Target: protocatechuate 3,4-dioxygenase alpha subunit from Streptosporangium, possibly a single domain of it.

Target sequence: MNAVQPTPSQTVGPFFGYALPYDQGPDLVAEGHPGAITVAGRVLDGAGEPVPDAMLELWLGETGTRRALDRTGEGVSGFGRCPTGADGSYRFRTARPAGPYLAMLVFARGLLRSVATRVYLQDGPDPLLDTLDPARRATLVAEPVGEGTYRFDVRLQGEGETVFLEF

Starting minibinder: GTEKVKLSPEEKREMRRVLFMSLLSIKENFKEIVERRKARIKDEKELKDFEKRVEIIKKIFEIVKSLNDESNYGILNYLKNRIINLL

A model of the two together, with the target as the first chain:
Amino acid sequence: MNAVQPTPSQTVGPFFGYALPYDQGPDLVAEGHPGAITVAGRVLDGAGEPVPDAMLELWLGETGTRRALDRTGEGVSGFGRCPTGADGSYRFRTARPAGPYLAMLVFARGLLRSVATRVYLQDGPDPLLDTLDPARRATLVAEPVGEGTYRFDVRLQGEGETVFLEF
Amino acid sequence: GTEKVKLSPEEKREMRRVLFMSLLSIKENFKEIVERRKARIKDEKELKDFEKRVEIIKKIFEIVKSLNDESNYGILNYLKNRIINLL
């Protein structure tokens, strides 16, 4: 048997999906919280296929506390974390932000660093959106799909790639 | 070309807050993160290497104690990426 030079695995993405999530991470507010909204969608690759083992972080801002909800689920967290499922799906429950958008970070296999985007709850005048042509700005605007429920897909590459912020 | 958008000074201030919250979340949940990661490491050499990386991350958290959501965003981003790459 020939000795095979080890090629170290460079895949770090699977650990994001199981190591970083915490209990109630997707729930910035409790079920039934007045005015709660849901932000849900899928993380997709350049071929439109789901990206499993990704992880998203959502920033509500100063409306919420800087800590995760305690075990009672009372209060409003300013930050949440949600892994994707096998079909690339994710879901957050949050309060409405004070401004027009939620900040979002995405970690996925094949990315050496997280990418940042914004989830606008409606289209409208905005210093960032106004710098983008219509097709590009549309990738930042969540689709309302029911009372208090918004769909926001994240496309990492390819046709309809989500606008990401350079940082 | 890249499809990424360069941040204005105001957007950098927001990103500092986002990055700090992400760092704080990792720090606050670090014990569980380490235990979940270790539970899937079966090779003794790999486990020893991971334990060394954990000690480095703890030293990074000592630096994070002196930071806040108004700290330089380059430092926050560097430290977050460093921690993620060590996990």

Every structure and binding effect here is a computer prediction, not a measurement.

## Variant 1

Flag on p.Ser22Asn, p.Asn77Gly and p.Lys80Arg: possible large affinity loss against the starting design, our first reference. Binder Asn22 keeps the hydrogen bond to target Glu57, and Arg80 keeps the salt bridge to it while also reaching target Ser114. Gly77 gives up packing against target Phe167. Glycine may also loosen helix 3, but no swap is isolated.

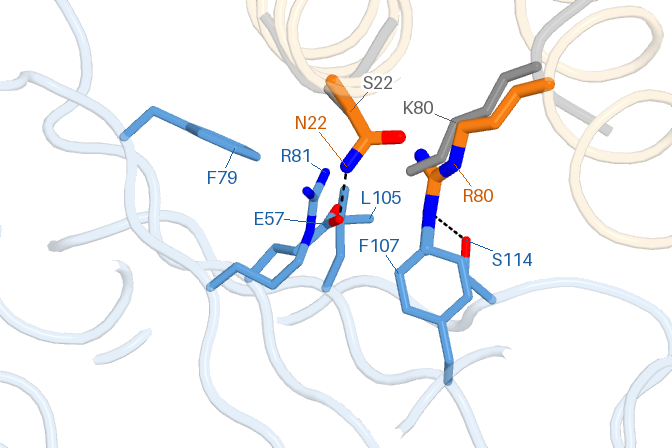
Swaps p.Lys80Arg and p.Ser22Asn by target Glu57, Phe79 and Arg81, with old side chains gray, new ones orange and target residues blue. Here and below, any dashes link polar atoms that lie close in one sampled model; the text follows the consensus of the predictions, so the two can differ.

## Variant 2

The way I see it, p.Leu19Gly with p.Asn29Gln, p.Ile33Val and p.Tyr73Trp is a predicted loss for binding. In binder helix 1, Gly19 drops target Phe167 and the shorter Val33 drops target Leu20. Gln29 adds a hydrogen bond to target Arg81 and Trp73 reaches target Leu105, apparently without compensating.

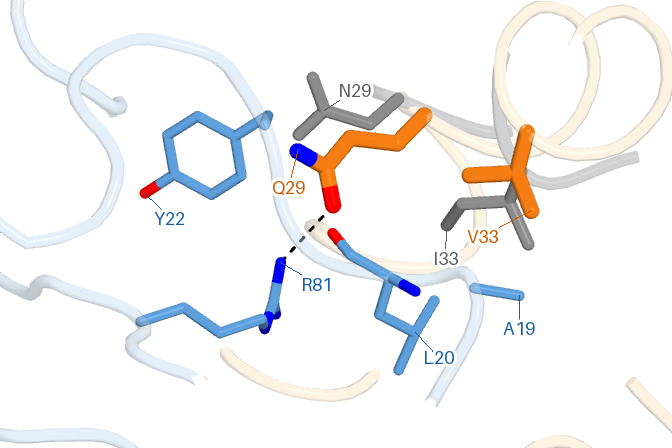
Swaps p.Asn29Gln and p.Ile33Val by target Ala19, Leu20, Tyr22 and Arg81.

## Variant 3

The p.Ile26Glu, p.Arg37Glu, p.Arg40Trp variant is predicted to leave this binder much less able to bind. Binder Glu26 pairs with target Arg81 but sits near target Glu57, where repulsion is plausible. Glu37 trades target Phe15 for Ala19, and Trp40 loses the arginine's contact with target Tyr18.

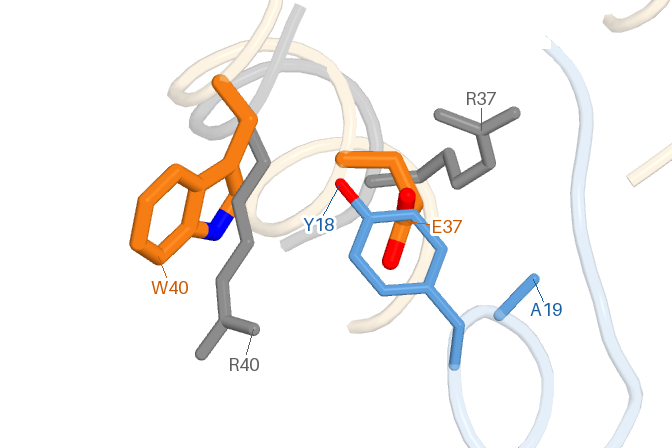
Swaps p.Arg37Glu and p.Arg40Trp by target Tyr18 and Ala19, with the old binder overlaid on the new pose.

## Variant 4

Predicted affinity class for p.Arg17Phe: essentially unaltered. Binder Arg17 lies against target Trp59 and forms a salt bridge with Glu62, whereas phenylalanine only grazes Trp59. That bridge therefore seems dispensable, and the reference stays.

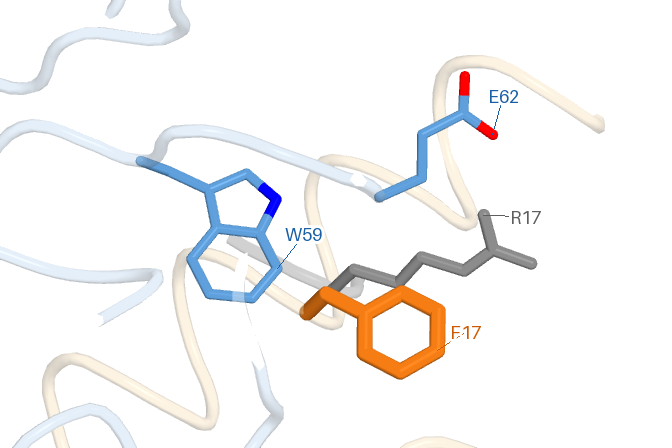
Swap p.Arg17Phe by target Trp59 and Glu62.

## Variant 5

Assessed p.Glu14Arg, p.Leu24Glu, p.Arg36Phe and p.Arg40Pro; the modelled binder underperforms the reference. Binder Arg14 loses the salt bridge to target Arg118, Phe36 cannot hydrogen-bond to the backbone of target Ala19 and Pro21, and Pro40 leaves target Tyr18. Glu24 has no stable contact. The pose moves, and proline may distort helix 1, so blame is hard to place.

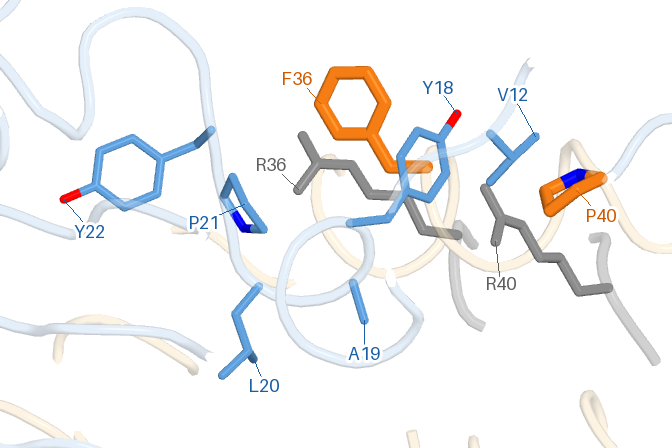
Swaps p.Arg36Phe and p.Arg40Pro by target Tyr18, Ala19 and Pro21.

## Variant 6

When introduced into this binder, p.Val18Phe improves predicted binding. Valine in helix 1 touches target Trp59 and Leu105. Phenylalanine keeps both and extends to target Glu57, Leu58, Phe79, Ala103 and Met104. The ring probably fills a largely hydrophobic patch of strands that valine leaves underpacked. Although binder Glu14 loses its bridge to target Arg118, this becomes the reference.

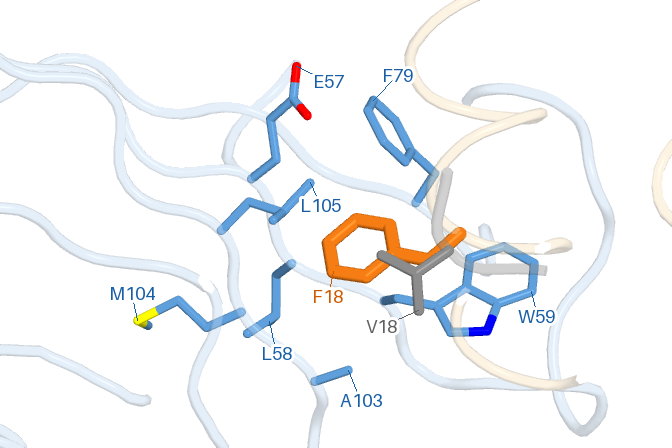
Swap p.Val18Phe among target Glu57, Trp59, Phe79, Ala103 and Leu105.

## Variant 7

Flag on p.Ser22Arg: possible affinity loss. The binder's hydrogen bond to target Glu57 becomes a salt bridge, but the new positive charge lies near target Arg81. Binder Arg17 also loses target Glu62. Repulsion or crowding may outweigh the new pairing.

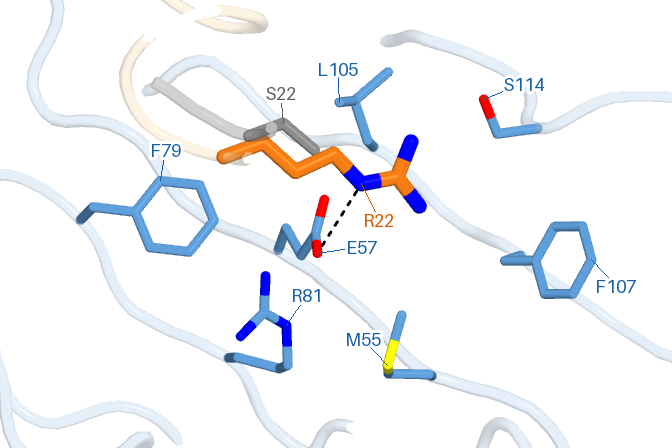
Swap p.Ser22Arg by target Glu57, Phe79 and Arg81.

## Variant 8

As I read the prediction, p.Arg37His with p.Glu46Gln and p.Asn81Ser is a non-event for binding. Binder His37 loses target Phe15 but stays against Tyr18 and Ala19, hydrogen-bonding to the latter's backbone. Binder position 46 has no lasting contact either way, and Ser81 surrenders only a faint touch. None is kept.

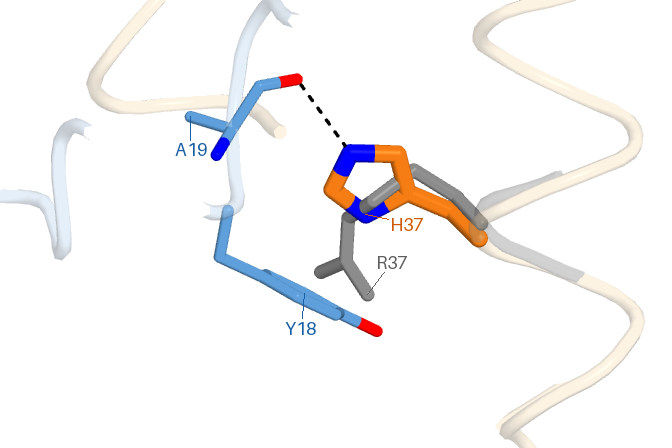
Swap p.Arg37His by target Tyr18 and Ala19, with the old binder superposed on the new pose.

## Variant 9

The p.Glu14Asp, p.Ser25Asn, p.Asp69Ser variant is expected to leave this binder better able to bind. Binder Asp14 switches its hydrogen bond from target Tyr101 to Trp59. Asn25 retains target Phe79 and Arg81 and adds packing on Tyr22, while Ser69 forfeits a bridge to target Arg66. The binder's N-terminal backbone also rearranges, with Glu3 now bonding to target Phe164 and Glu166. No swap earns sole credit, and all three enter the reference.

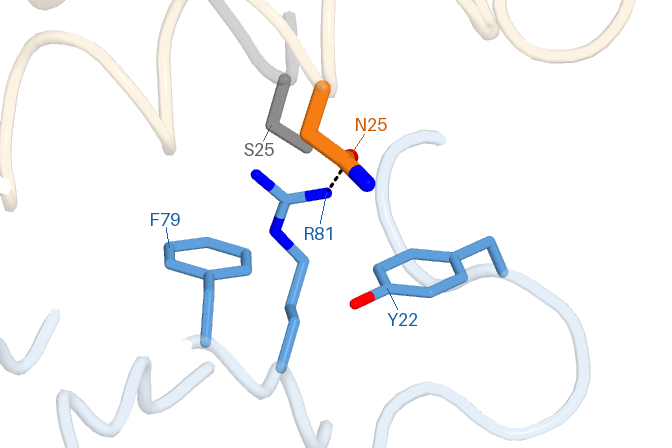
Swap p.Ser25Asn by target Tyr22, Phe79 and Arg81.

## Variant 10

Predicted affinity class for p.Glu3Leu, p.Leu7Gln, p.Met21Ala and p.Ile84Val: improved. Binder Leu3 keeps the backbone hydrogen bonds and trades target Leu132 for Leu165 while staying on Val163, greasy neighbours that plausibly suit leucine. Gln7 still touches target Phe167, Ala21 target Trp59 and Phe79, and Val84 target Phe16, Leu20 and Phe107. Such similar contacts do not clearly explain the gain. All four are carried forward.

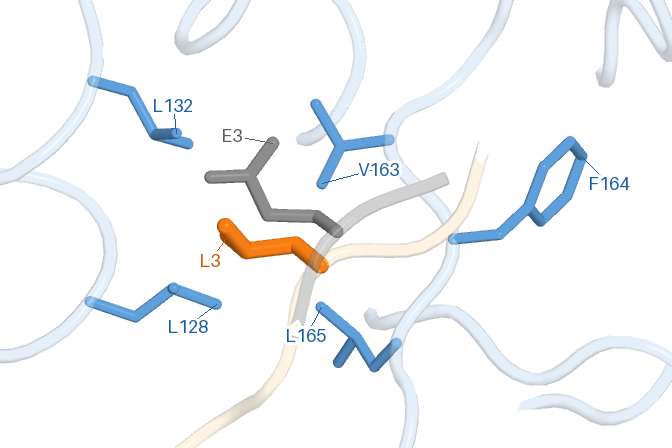
Swap p.Glu3Leu by target Val163, Phe164 and Leu165.

## Variant 11

Assessed p.Arg40His; in the model, the binder performs like the reference. Histidine, late in helix 1, keeps target Tyr18 and adds Phe15, while binder Ala21 loses target Phe79. Either side chain seems to suit this aromatic edge, and Arg40 stays.

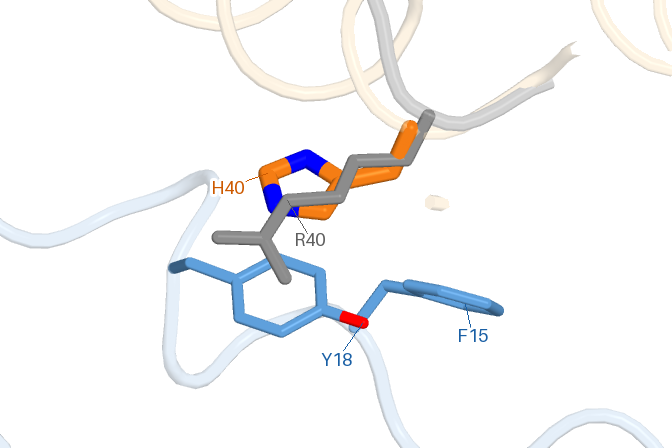
Swap p.Arg40His by target Phe15 and Tyr18.

## Variant 12

Introduced together, p.Lys4Pro, p.Asn25Leu, p.Glu28Gln and p.Arg37Phe impair predicted binding. Binder Leu25 keeps its aromatic neighbours but cannot hydrogen-bond to target Arg81. Pro4 nearly loses target Glu166, Phe37 exchanges target Tyr18 for Ala19, and Gln28, like glutamate, makes no steady contact. The missing polar bond is one candidate cause.

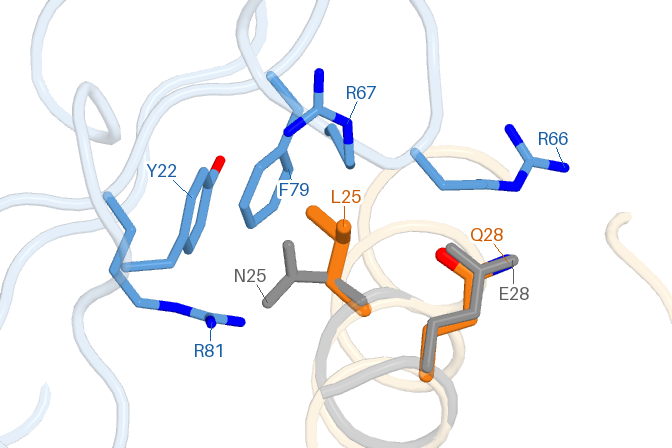
Swaps p.Asn25Leu and p.Glu28Gln near target Tyr22, Phe79 and Arg81.

## Variant 13

Flag on p.Asn29Arg, p.Arg40His and p.Asp43Ser: possible no-op for affinity. Binder Arg29 newly reaches target Tyr22 and the backbone of Leu20 and Pro21, but approaches target Arg71 and Arg81, so attraction and repulsion may cancel. His40 keeps target Tyr18, and binder position 43 stays off the interface. The reference stands.

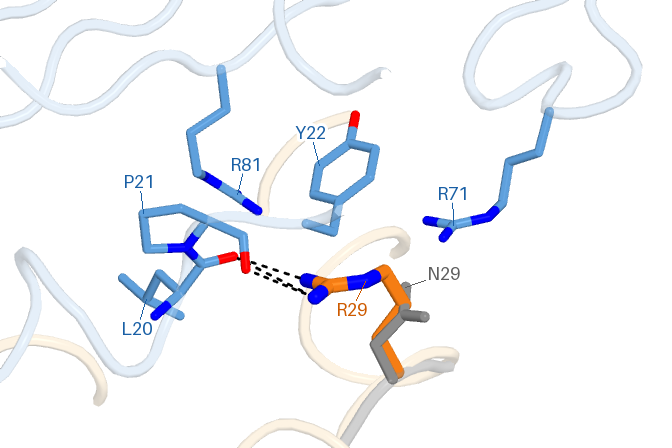
Swap p.Asn29Arg by target Leu20, Pro21, Tyr22, Arg71 and Arg81.

## Variant 14

To my eye, p.Leu3Glu with p.Met15Leu and p.Asn77Val is a computed loss for binding. Binder Glu3 loses both the packing and the backbone bonds along the target's C-terminal tail. Leu15 adds target Ala116, and Val77 gains target Arg113 and Phe167. The loosened N-terminus is a plausible cause, though glutamate makes those backbone bonds in variant 9.

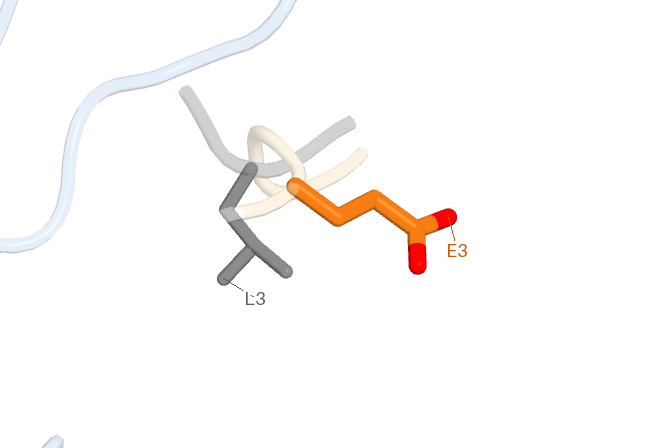
Swap p.Leu3Glu, with the old binder overlaid on the new pose and no target residue near enough to draw.

## Variant 15

The p.Val5Leu, p.Arg17Leu, p.Phe18Arg variant is predicted to leave this binder far less able to bind. Binder Arg18 retains only target Trp59 from phenylalanine's broad footprint, and the pose shifts. Leu17 leaves target Trp59 and Glu62 for Gly64, while Leu5 gains hydrophobic neighbours, including target Leu128 and Leu132. Given variants 4 and 6, losing the ring at binder position 18 is the likeliest cause.

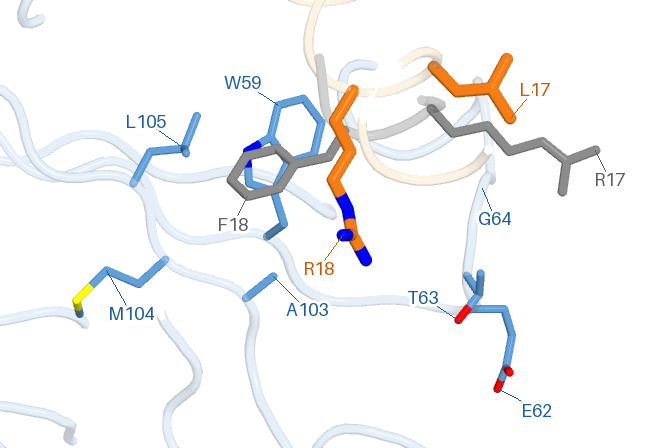
Swaps p.Phe18Arg and p.Arg17Leu by target Trp59, Glu62, Ala103 and Leu105.

## Variant 16

Predicted affinity class for p.Asp14Leu, p.Asn25Glu and p.Glu28Ser: about unchanged. Binder Leu14 loses the hydrogen bond to target Trp59 but rests on it and Tyr101. Glu25 turns the bond with target Arg81 into a salt bridge, and Ser28 remains without a partner. None is adopted.

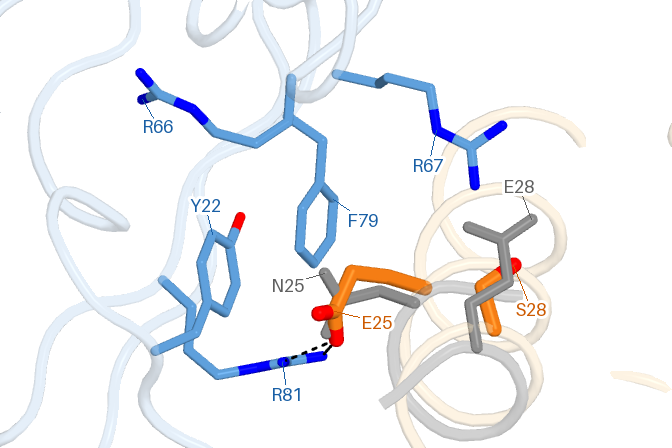
Swaps p.Asn25Glu and p.Glu28Ser near target Tyr22, Phe79 and Arg81.

## Variant 17

Assessed p.Asp14Glu; the binder is predicted to perform like the reference. Glutamate merely brushes target Trp59, losing aspartate's hydrogen bond at no evident cost. This suggests that variant 9 owes its gain mainly to its other swaps. Asp14 stays.

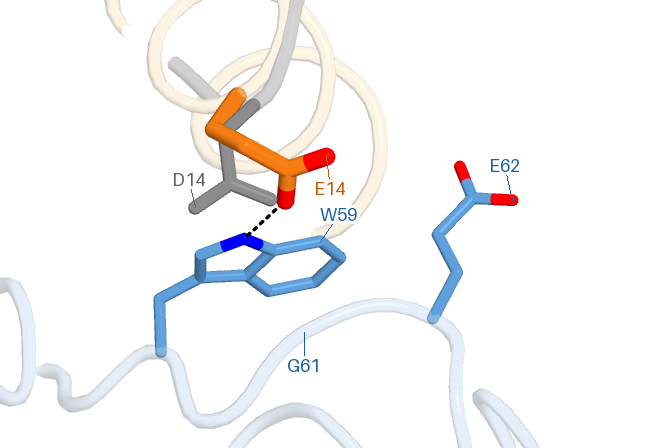
Swap p.Asp14Glu by target Trp59, Gly61 and Glu62.

## What the target wants

The best design comes from variant 10 and includes the swaps of variants 6 and 9. Its predicted binding is far better than the start's, with a confidently modelled interface.

Final sequence: GTLKVKQSPEEKRDMRRFLFASLLNIKENFKEIVERRKARIKDEKELKDFEKRVEIIKKIFEIVKSLNSESNYGILNYLKNRIVNLL

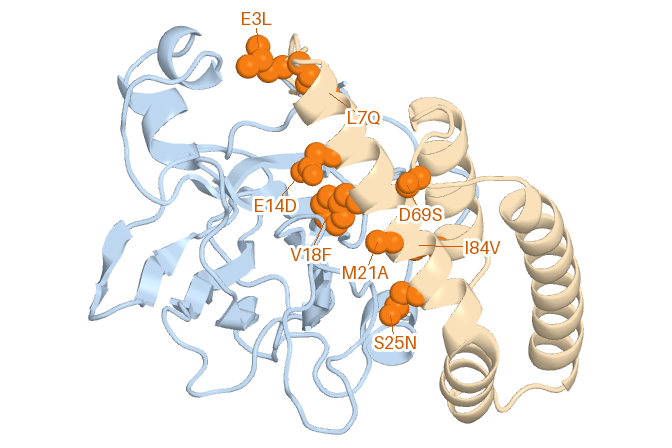
The final complex, with the target pale blue, the binder pale orange and side chains that differ from the start as orange spheres.

Above all, the predictions favor a large aromatic at binder position 18, against target Trp59, Phe79, Ala103 and Leu105. Nearby, they favor small, polar Ser22 and a hydrogen-bond acceptor at binder position 25, asparagine or glutamate, facing target Arg81. Binder Lys80 supplies a countercharge to target Glu57.

Evidence elsewhere comes mostly from combined swaps. It favors binder Leu3 and backbone pairing along target Val163 to Glu166, hydrophobic Ile26, Ile33 and Val84 on target Leu20, and binder Arg36 bonding to the backbone of target Ala19 and Pro21. Binder positions 37 and 40 accept arginine or histidine beside target Tyr18, and positions 14 and 17 tolerate some change.

The predictions disfavor arginine at binder position 22 and, less directly, at 18. They also caution against glycine or proline in the contacting helices, and against adding a charge near target Glu57 and Arg81, where attracting one can mean repelling the other.